Mutational study of a nanobody against urease subunit gamma

The target is urease subunit gamma from Bacillus cereus.

Target sequence: MRLTPREIDKLLVVVAADLAYRRKERGLKLNYPESIAIITYEILEGARDGKNVAELMELGKNILSAEDVMDGIADMISDIQVEATFPDGTKLVTIHQPIH

Starting nanobody, numbered sequentially rather than by an antibody scheme: EVQLVESGGGLVQPGGSLRLSCAASGFFFRLHNMSWVRQAPGKGLEWIGRIYLRGRTDYNPSLKSLVTISRDNSKNTLYLQMNSLRAEDTATYYCARDRVRDSPSPPGVDALGYWGQGTTVTVSS

Structure prediction before any mutation:
Amino acid sequence: MRLTPREIDKLLVVVAADLAYRRKERGLKLNYPESIAIITYEILEGARDGKNVAELMELGKNILSAEDVMDGIADMISDIQVEATFPDGTKLVTIHQPIH
Amino acid sequence: EVQLVESGGGLVQPGGSLRLSCAASGFFFRLHNMSWVRQAPGKGLEWIGRIYLRGRTDYNPSLKSLVTISRDNSKNTLYLQMNSLRAEDTATYYCARDRVRDSPSPPGVDALGYWGQGTTVTVSS
């Protein structure tokens, strides 16, 4: 199987999110990279499901709560930027203060 | 607001089967482990089982042969299938978000964050 660099990057998000899900399932509070991975993955899947930018910005604020993450993580993540593809082109989805 | 609404309860004869549903809203359902618990009249809470966010299940060993928990993340719905029902299965059945995992041990009450109003199952001739 031959993959381009961008295909590899997207697979890395999927793998990172999968690991983060397994840890959350165990009852662990998520660290910084785990929180980023889950939110990024869910935004990418939402775009694939046909949600628009406004819907994804709202979704991104409702994936993880402060109780899901280690102390301090919510404050460390001021925004998350996800490049996603839509019917009218590739756009940047910015999620401000995604964990509250 | 987080809401969990159980349905599907009712009167059923001994030996019968029943499927309960739990509709979830107000939270990102697929990122949460979920449990079923029940309370028979005049008794304490009894944990039935848990389904993990990725679909693995753990059951109370005393109920394992009678129940199956499943979830449909696309419909934000949790299910409890009960078979071969007996009079002692008469209870109010609740669904709940479950914060304790990796064991068939019952969670403490404080480890179940949100739960519904319950649906009543009566097993009687």

Nothing here is measured in a laboratory: every structure and every outcome is a computed prediction.

Round 1 pairs Arg54→Lys in the binder's CDR2 with Arg97→Gly in its CDR3. Arg54 forms a salt bridge with target Asp18, lies against Glu25 and the like-charged Arg22, and makes a backbone hydrogen bond to Glu25. Arg97 forms a salt bridge with target Glu67. Predicted target engagement is greatly reduced relative to the starting design, which remains the incumbent, the best design so far. The variant has no reliable pose. Glycine cannot keep a salt bridge, and lysine offers fewer hydrogen bond donors than arginine, so either mutation could be responsible.

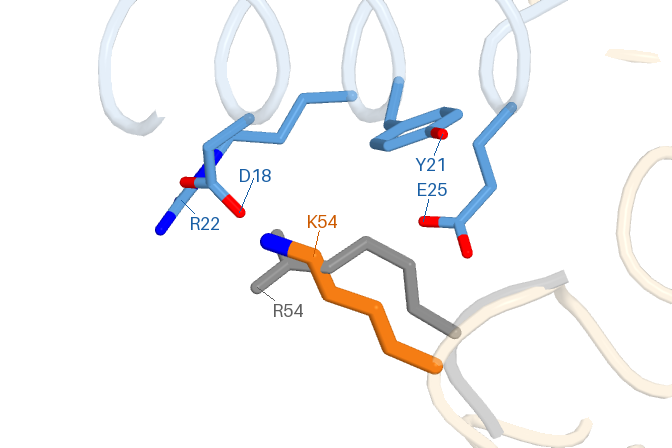
Arg54→Lys overlaid on the earlier pose, with the old side chain gray, the new one orange, and target Asp18, Tyr21, Arg22 and Glu25 blue. In every panel, a dashed line is a polar contact in that particular model; some don't hold up in repeat predictions, and the text doesn't count them.

Round 2 makes His32→Trp in CDR1, where the histidine only grazes target Lys24. The expected effect on affinity is strongly detrimental, and His32 stays. The variant cannot be placed on the target with confidence. A light contact need not mean spare room, and the larger indole may crowd the interface or distort the loop.

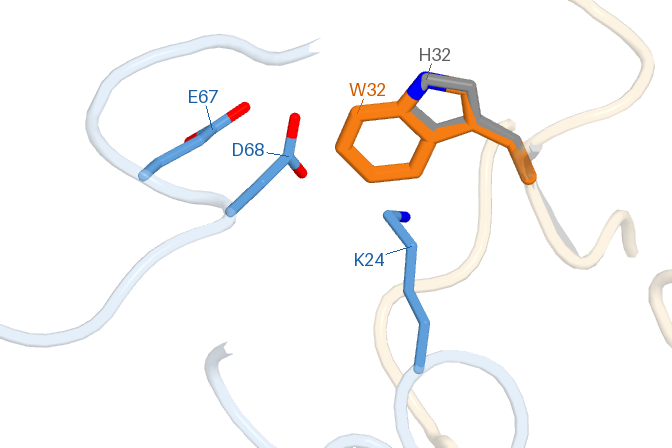
His32→Trp overlaid on the earlier pose, near target Lys24, Glu67 and Asp68.

Round 3 tests Arg101→Gln in CDR3, at a residue in marginal contact with target Arg26. Checked in silico, it looks like a downgrade and is set aside. No dependable bound arrangement emerges. The faint original contact does not explain the loss, although arginine's charge or length may help to position the loop.

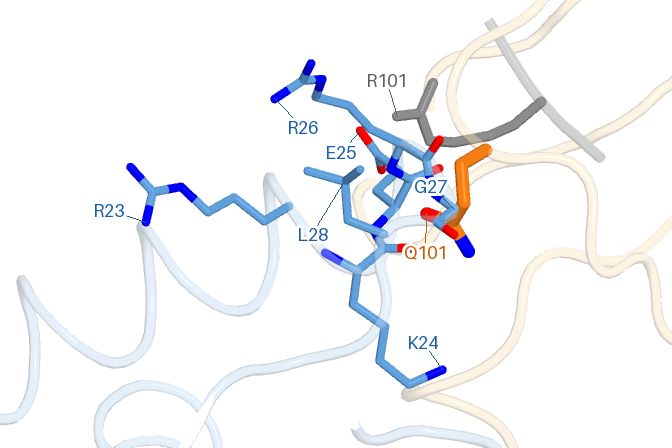
Arg101→Gln overlaid on the earlier pose, beside the target stretch from Arg23 to Leu28.

Round 4 introduces Leu31→Arg in CDR1. The leucine rests on target Tyr21 and makes a backbone hydrogen bond to target Lys24. With the incumbent as the baseline, the mutation sharply lowers predicted affinity and is dropped. The resulting pose is uncertain, but a long, charged side chain is probably a poor substitute for compact nonpolar packing at this site.

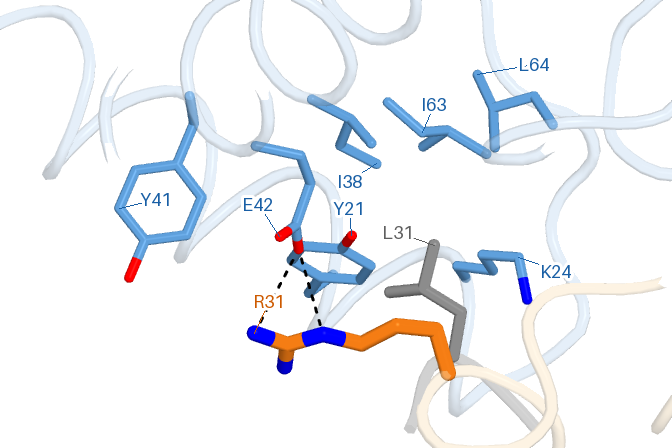
Leu31→Arg among target residues including Tyr21, Lys24, Ile38, Ile63 and Leu64.

Round 5 returns to the binder arginine that brushes target Arg26, with Arg101→Val. The computed binding outcome, compared with the incumbent, is a large loss, so Arg101 is retained. Again there is no trustworthy pose. Glutamine and valine both remove the charge, and the short, branched valine may also suit the loop's shape less well, though the contacts cannot establish this.

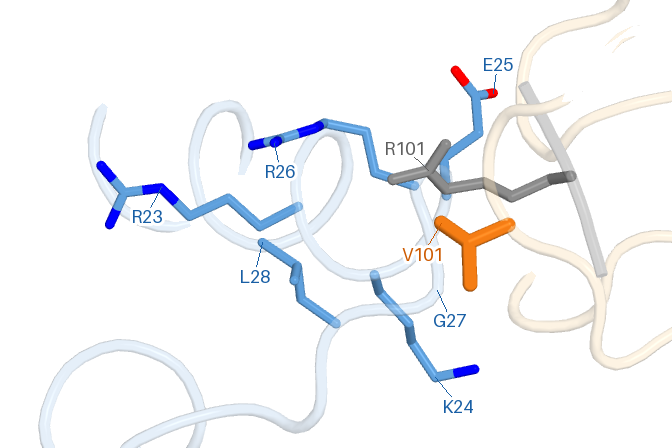
Arg101→Val overlaid on the earlier pose, beside target residues Arg23 through Leu28.

Round 6 makes Arg30→Lys in CDR1, where the arginine forms a salt bridge with target Glu42. Modelled target engagement is greatly improved, and the variant becomes the incumbent. Lys30 preserves the salt bridge and also packs against Glu42. Its slimmer end plausibly lets the same positive charge settle more snugly against the glutamate, which shows how much a conservative exchange can matter.

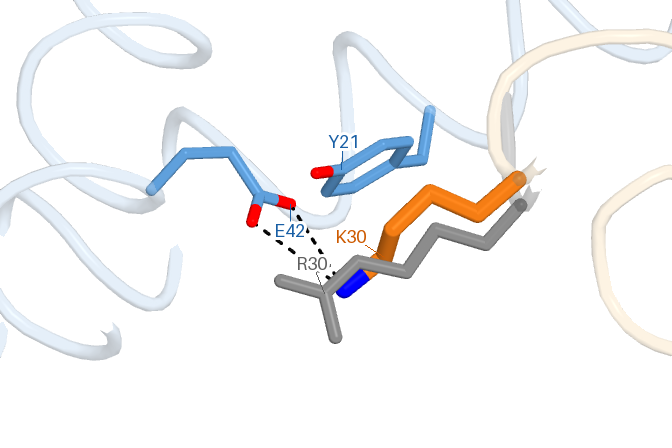
Arg30→Lys with target Tyr21 and Glu42.

Round 7 combines Phe28→His in CDR1 with Arg101→Tyr. Phe28 lies against target Glu42, Leu59 and Ile63, while Arg101 skims target Arg26 and Gly27. The predicted effect on affinity is severely detrimental, and neither mutation is kept. The variant lacks a convincing pose. A smaller, more polar ring would be expected to cover Leu59 and Ile63 less well, but other replacements of Arg101 are costly on their own, so the loss cannot be assigned to either site.

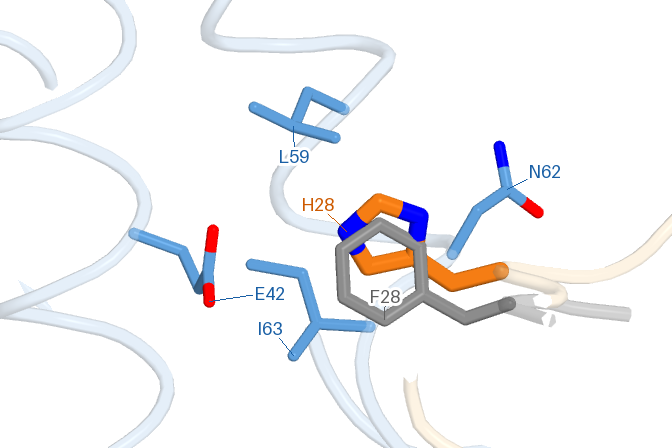
Phe28→His with target Glu42, Leu59, Asn62 and Ile63.

Round 8 tests Leu31→Met. In the incumbent, this leucine contacts target Tyr21 and Ile63 and keeps its backbone hydrogen bond to Lys24. In silico, the mutation looks like a major downgrade, and leucine stays. Met31 retains the hydrogen bond and touches target Tyr21, Lys24 and Leu64, but leaves Ile63. Elsewhere, binder Leu53 gains a backbone hydrogen bond to target Glu25, and binder Arg54 stops packing against target Arg22. The site may prefer a branched aliphatic group to a flexible chain, even one that reaches new neighbors.

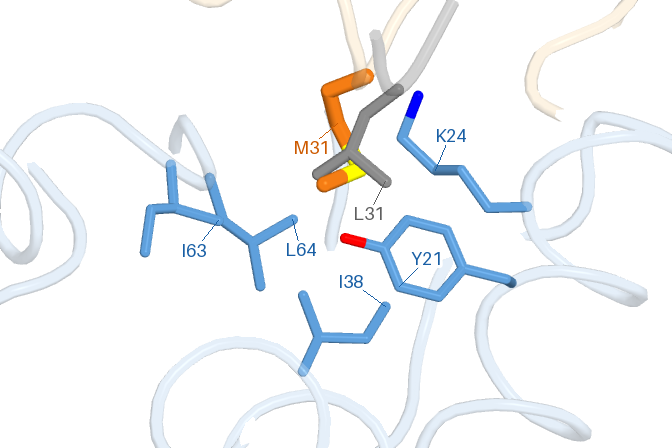
Leu31→Met with target Tyr21, Lys24, Ile38, Ile63 and Leu64.

Round 9 introduces Ser105→Asn at a CDR3 position with no persistent target contact. The mutation keeps predicted affinity at about the incumbent's level and is not adopted. Asn105 makes no steady contact either, so exchanging these small polar residues probably changes little that the target encounters.

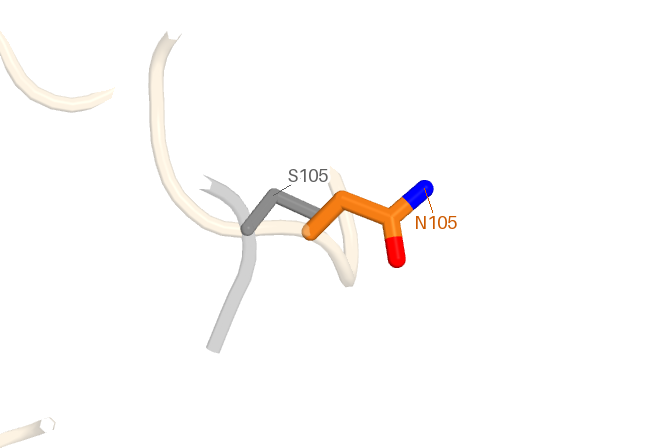
Ser105→Asn, with no target residue near enough to be drawn.

Round 10 makes Lys30→Ser, replacing the binder lysine that lies along target Glu42 and pairs with its charge. Against the incumbent, the modelled binding outcome is a heavy loss, and Lys30 remains. The variant has no well-defined pose. Serine is short and neutral, so it presumably gives up both the salt bridge and the packing.

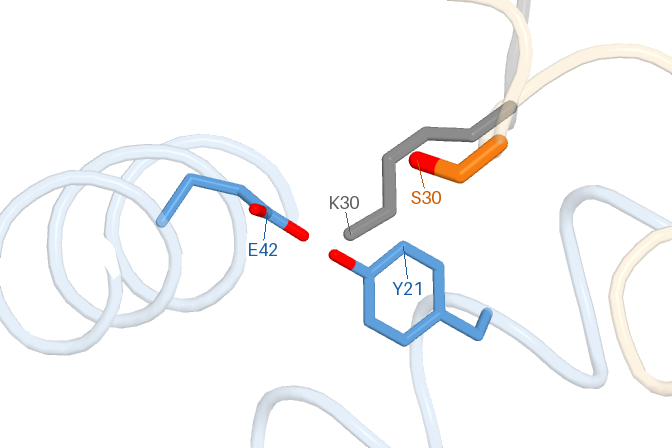
Lys30→Ser with target Tyr21 and Glu42.

Round 11 tests Arg56→Lys in CDR2, where the arginine just reaches target Glu25. Predicted target engagement is comparable to that of the incumbent, which is unchanged. Lys56 has no lasting contact with the target. The charge is conserved, and the glancing contact probably contributes little.

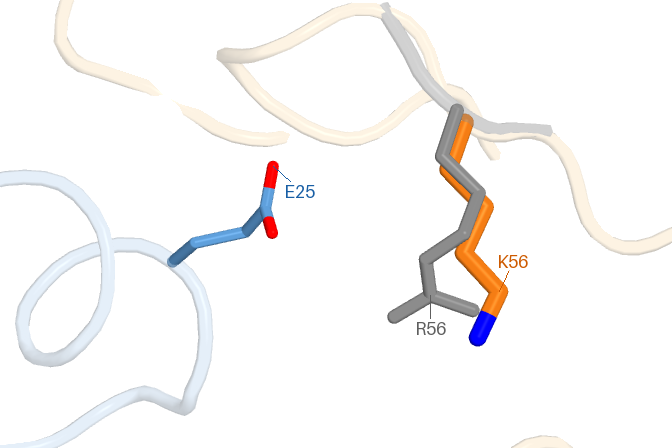
Arg56→Lys with target Glu25.

Round 12 joins Lys30→Tyr with Arg101→Gln. Lys30 supplies packing and a salt bridge at target Glu42, and Arg101 lightly touches target Arg26 and Gly27. The expected effect on affinity is strongly detrimental, and both mutations are discarded. No reliable pose is obtained. Tyrosine cannot replace the charge pair, which agrees with the serine result, but Gln101 is already unfavorable in round 3 and may share the responsibility.

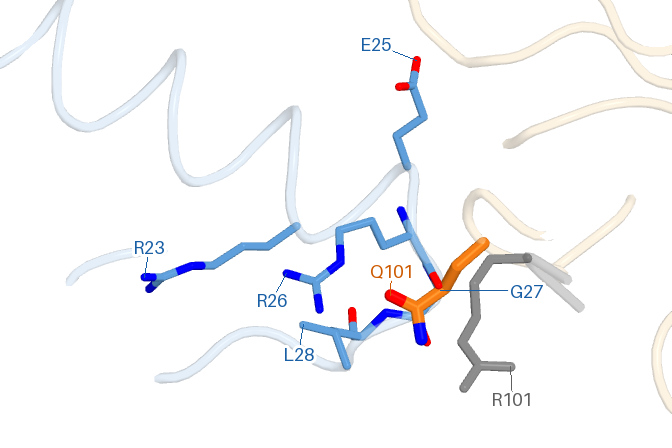
Arg101→Gln overlaid on the earlier pose, near target Arg23, Glu25, Arg26, Gly27 and Leu28.

Round 13 introduces Leu31→Glu at the binder residue that packs against target Tyr21 and Ile63 and makes a backbone hydrogen bond to Lys24. Checked computationally, it looks like a steep downgrade and is not retained. Its placement on the target is uncertain. Burying a carboxylate against nonpolar side chains is usually costly, and together with the arginine result this suggests that neither charge suits the site.

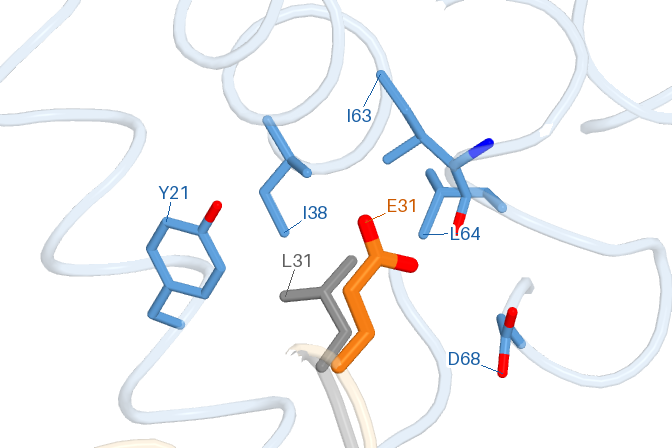
Leu31→Glu overlaid on the earlier pose, with target Tyr21, Ile38, Ile63, Leu64 and Asp68.

Round 14 makes Asp98→Val in CDR3, where the aspartate has no steady contact with the target. Relative to the incumbent, the mutation raises predicted affinity, and it is carried forward with Lys30. Val98 has no steady contact either, but its neighbors gain some. Binder Val100 now packs against target Lys29, and binder Arg101 forms a hydrogen bond with target Gly27, backbone to backbone. In CDR2, Leu53 gains a backbone hydrogen bond to target Glu25, while Arg54 stops packing against target Arg22 and Glu25 and is no longer close to the charge of Arg22. The benefit is probably indirect, with valine favoring a CDR3 shape that fits the target loop.

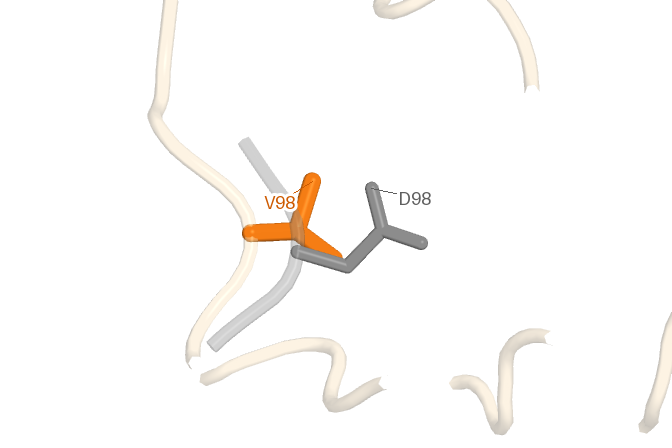
Asp98→Val, with no target residue near enough to be drawn.

Round 15 combines Leu31→Ile with Val100→Ser. At this stage Leu31 rests on target Tyr21 and makes a backbone hydrogen bond to Lys24, while Val100 lies against target Gly27 and Lys29. The computed binding outcome is a gain over the incumbent, and both mutations are carried forward. Ile31 packs against target Tyr21, Lys24 and Ile63 without the backbone bond, and Ser100 hydrogen bonds to Lys24 while staying against Lys29. Binder Leu53 loses its backbone bond to target Glu25, and binder Arg54 is again near target Arg22. Better nonpolar fit, the new polar contact or both may account for the gain, since neither mutation is tested alone.

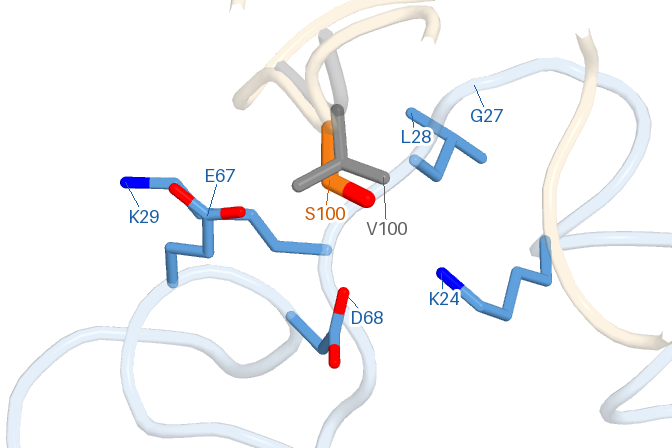
Val100→Ser with target Lys24, Gly27, Leu28, Lys29, Glu67 and Asp68.

Round 16 tests Leu53→Trp in CDR2, where the leucine sits against Tyr21, Lys24 and Glu25 on a target helix. Predicted target engagement falls far below that of the incumbent, which keeps Leu53. The variant yields no credible pose. Leucine probably fills the available space already, leaving little room for a rigid double ring.

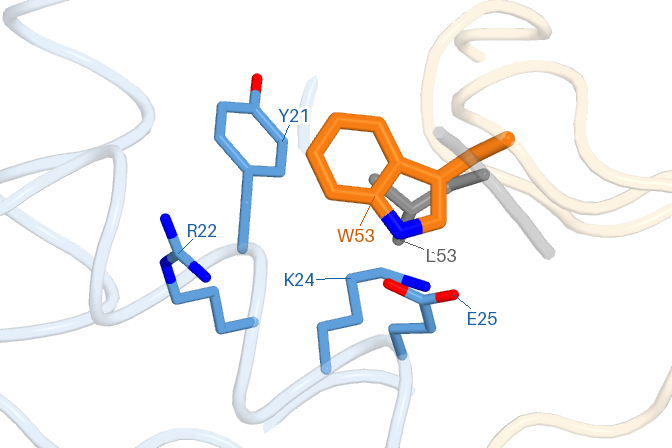
Leu53→Trp with target Tyr21, Arg22, Lys24 and Glu25.

Round 17 pairs Arg97→His with Pro104→Gln in CDR3. Arg97 forms the salt bridge with target Glu67, and Pro104 leans on target Leu28. The modelled effect on affinity is detrimental, and the pair is dropped. His97 has no persistent target contact, and Gln104 only grazes target Arg26 and Leu28. The lost charge pair, the looser packing and the removal of proline's rigidity could each contribute, and their shares cannot be separated.

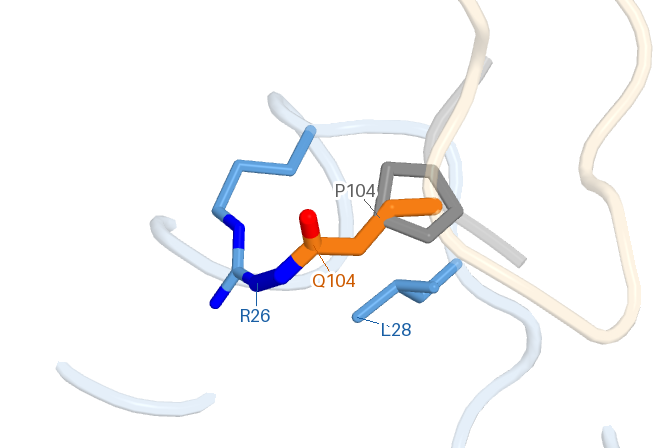
Pro104→Gln with target Arg26 and Leu28.

Round 18 introduces Ser105→Tyr. Unlike in round 9, the serine's backbone now hydrogen bonds to the backbone of target Arg26. In silico, the mutation looks like a large downgrade, and serine stays. Tyr105 keeps that bond and adds packing against target Arg26 and Gly27, so the contacts do not explain the loss. The bulky ring may strain the loop.

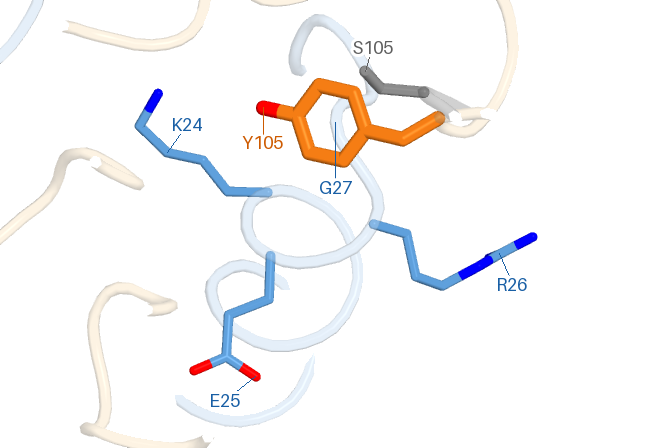
Ser105→Tyr with target Lys24, Glu25, Arg26 and Gly27.

Round 19 makes Ser105→Gly at the same binder residue, with its main-chain bond to target Arg26. With the incumbent as the baseline, the mutation lowers predicted affinity and is not kept. Gly105 has no steady target contact. Glycine has the atoms needed for the bond, so its extra flexibility may be what lets the loop drift away. With the tyrosine and earlier asparagine results, this suggests that a small polar side chain suits the position.

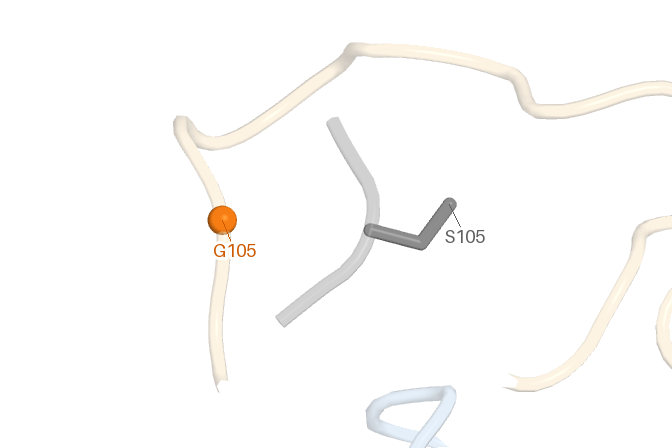
Ser105→Gly with the old binder overlaid on the new pose and no target residue near enough to be drawn.

The best design overall is the incumbent from round 15, carrying Arg30→Lys, Leu31→Ile, Asp98→Val and Val100→Ser. Its predicted binding is far better than that of the starting nanobody, and its interface is modelled with confidence.

Final sequence: EVQLVESGGGLVQPGGSLRLSCAASGFFFKIHNMSWVRQAPGKGLEWIGRIYLRGRTDYNPSLKSLVTISRDNSKNTLYLQMNSLRAEDTATYYCARVRSRDSPSPPGVDALGYWGQGTTVTVSS

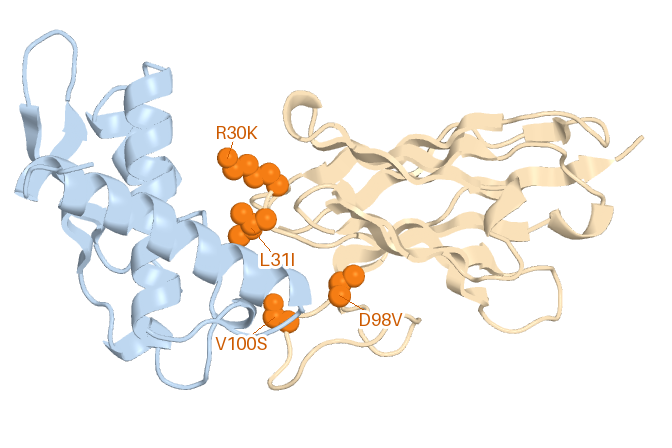
The whole final complex, with the target pale blue, the binder pale orange and the side chains that differ from the start as orange spheres.

Against this target, the predictions favor nonpolar packing supported by positive charges that reach specific acidic residues. In CDR1, Phe28 covers target Glu42, Leu59 and Ile63. Binder position 31 does best with a branched aliphatic side chain against target Tyr21 and Ile63, and position 30 with a positive partner for target Glu42, lysine well ahead of arginine. Binder Asn33, Tyr52 and Leu53 gather around target Glu25, although the first two are never varied. Binder Arg54 and Arg97 form salt bridges with target Asp18 and Glu67, respectively. The case for keeping these two arginines, like that for Phe28 and Pro104, rests on their contacts and on double mutations only.

In CDR3, the predictions favor a loop that follows the target from Arg26 to Lys29, with backbone hydrogen bonds from binder Arg101 and Ser105 and packing from Pro104. Valine at binder position 98 appears to support this fit indirectly, and serine at 100, favored together with Ile31, adds a hydrogen bond to target Lys24. The predictions argue against a charge or methionine at binder position 31, a neutral residue at 30, the tested replacements of Arg101, large aromatic side chains at 32, 53 or 105, and glycine at 105.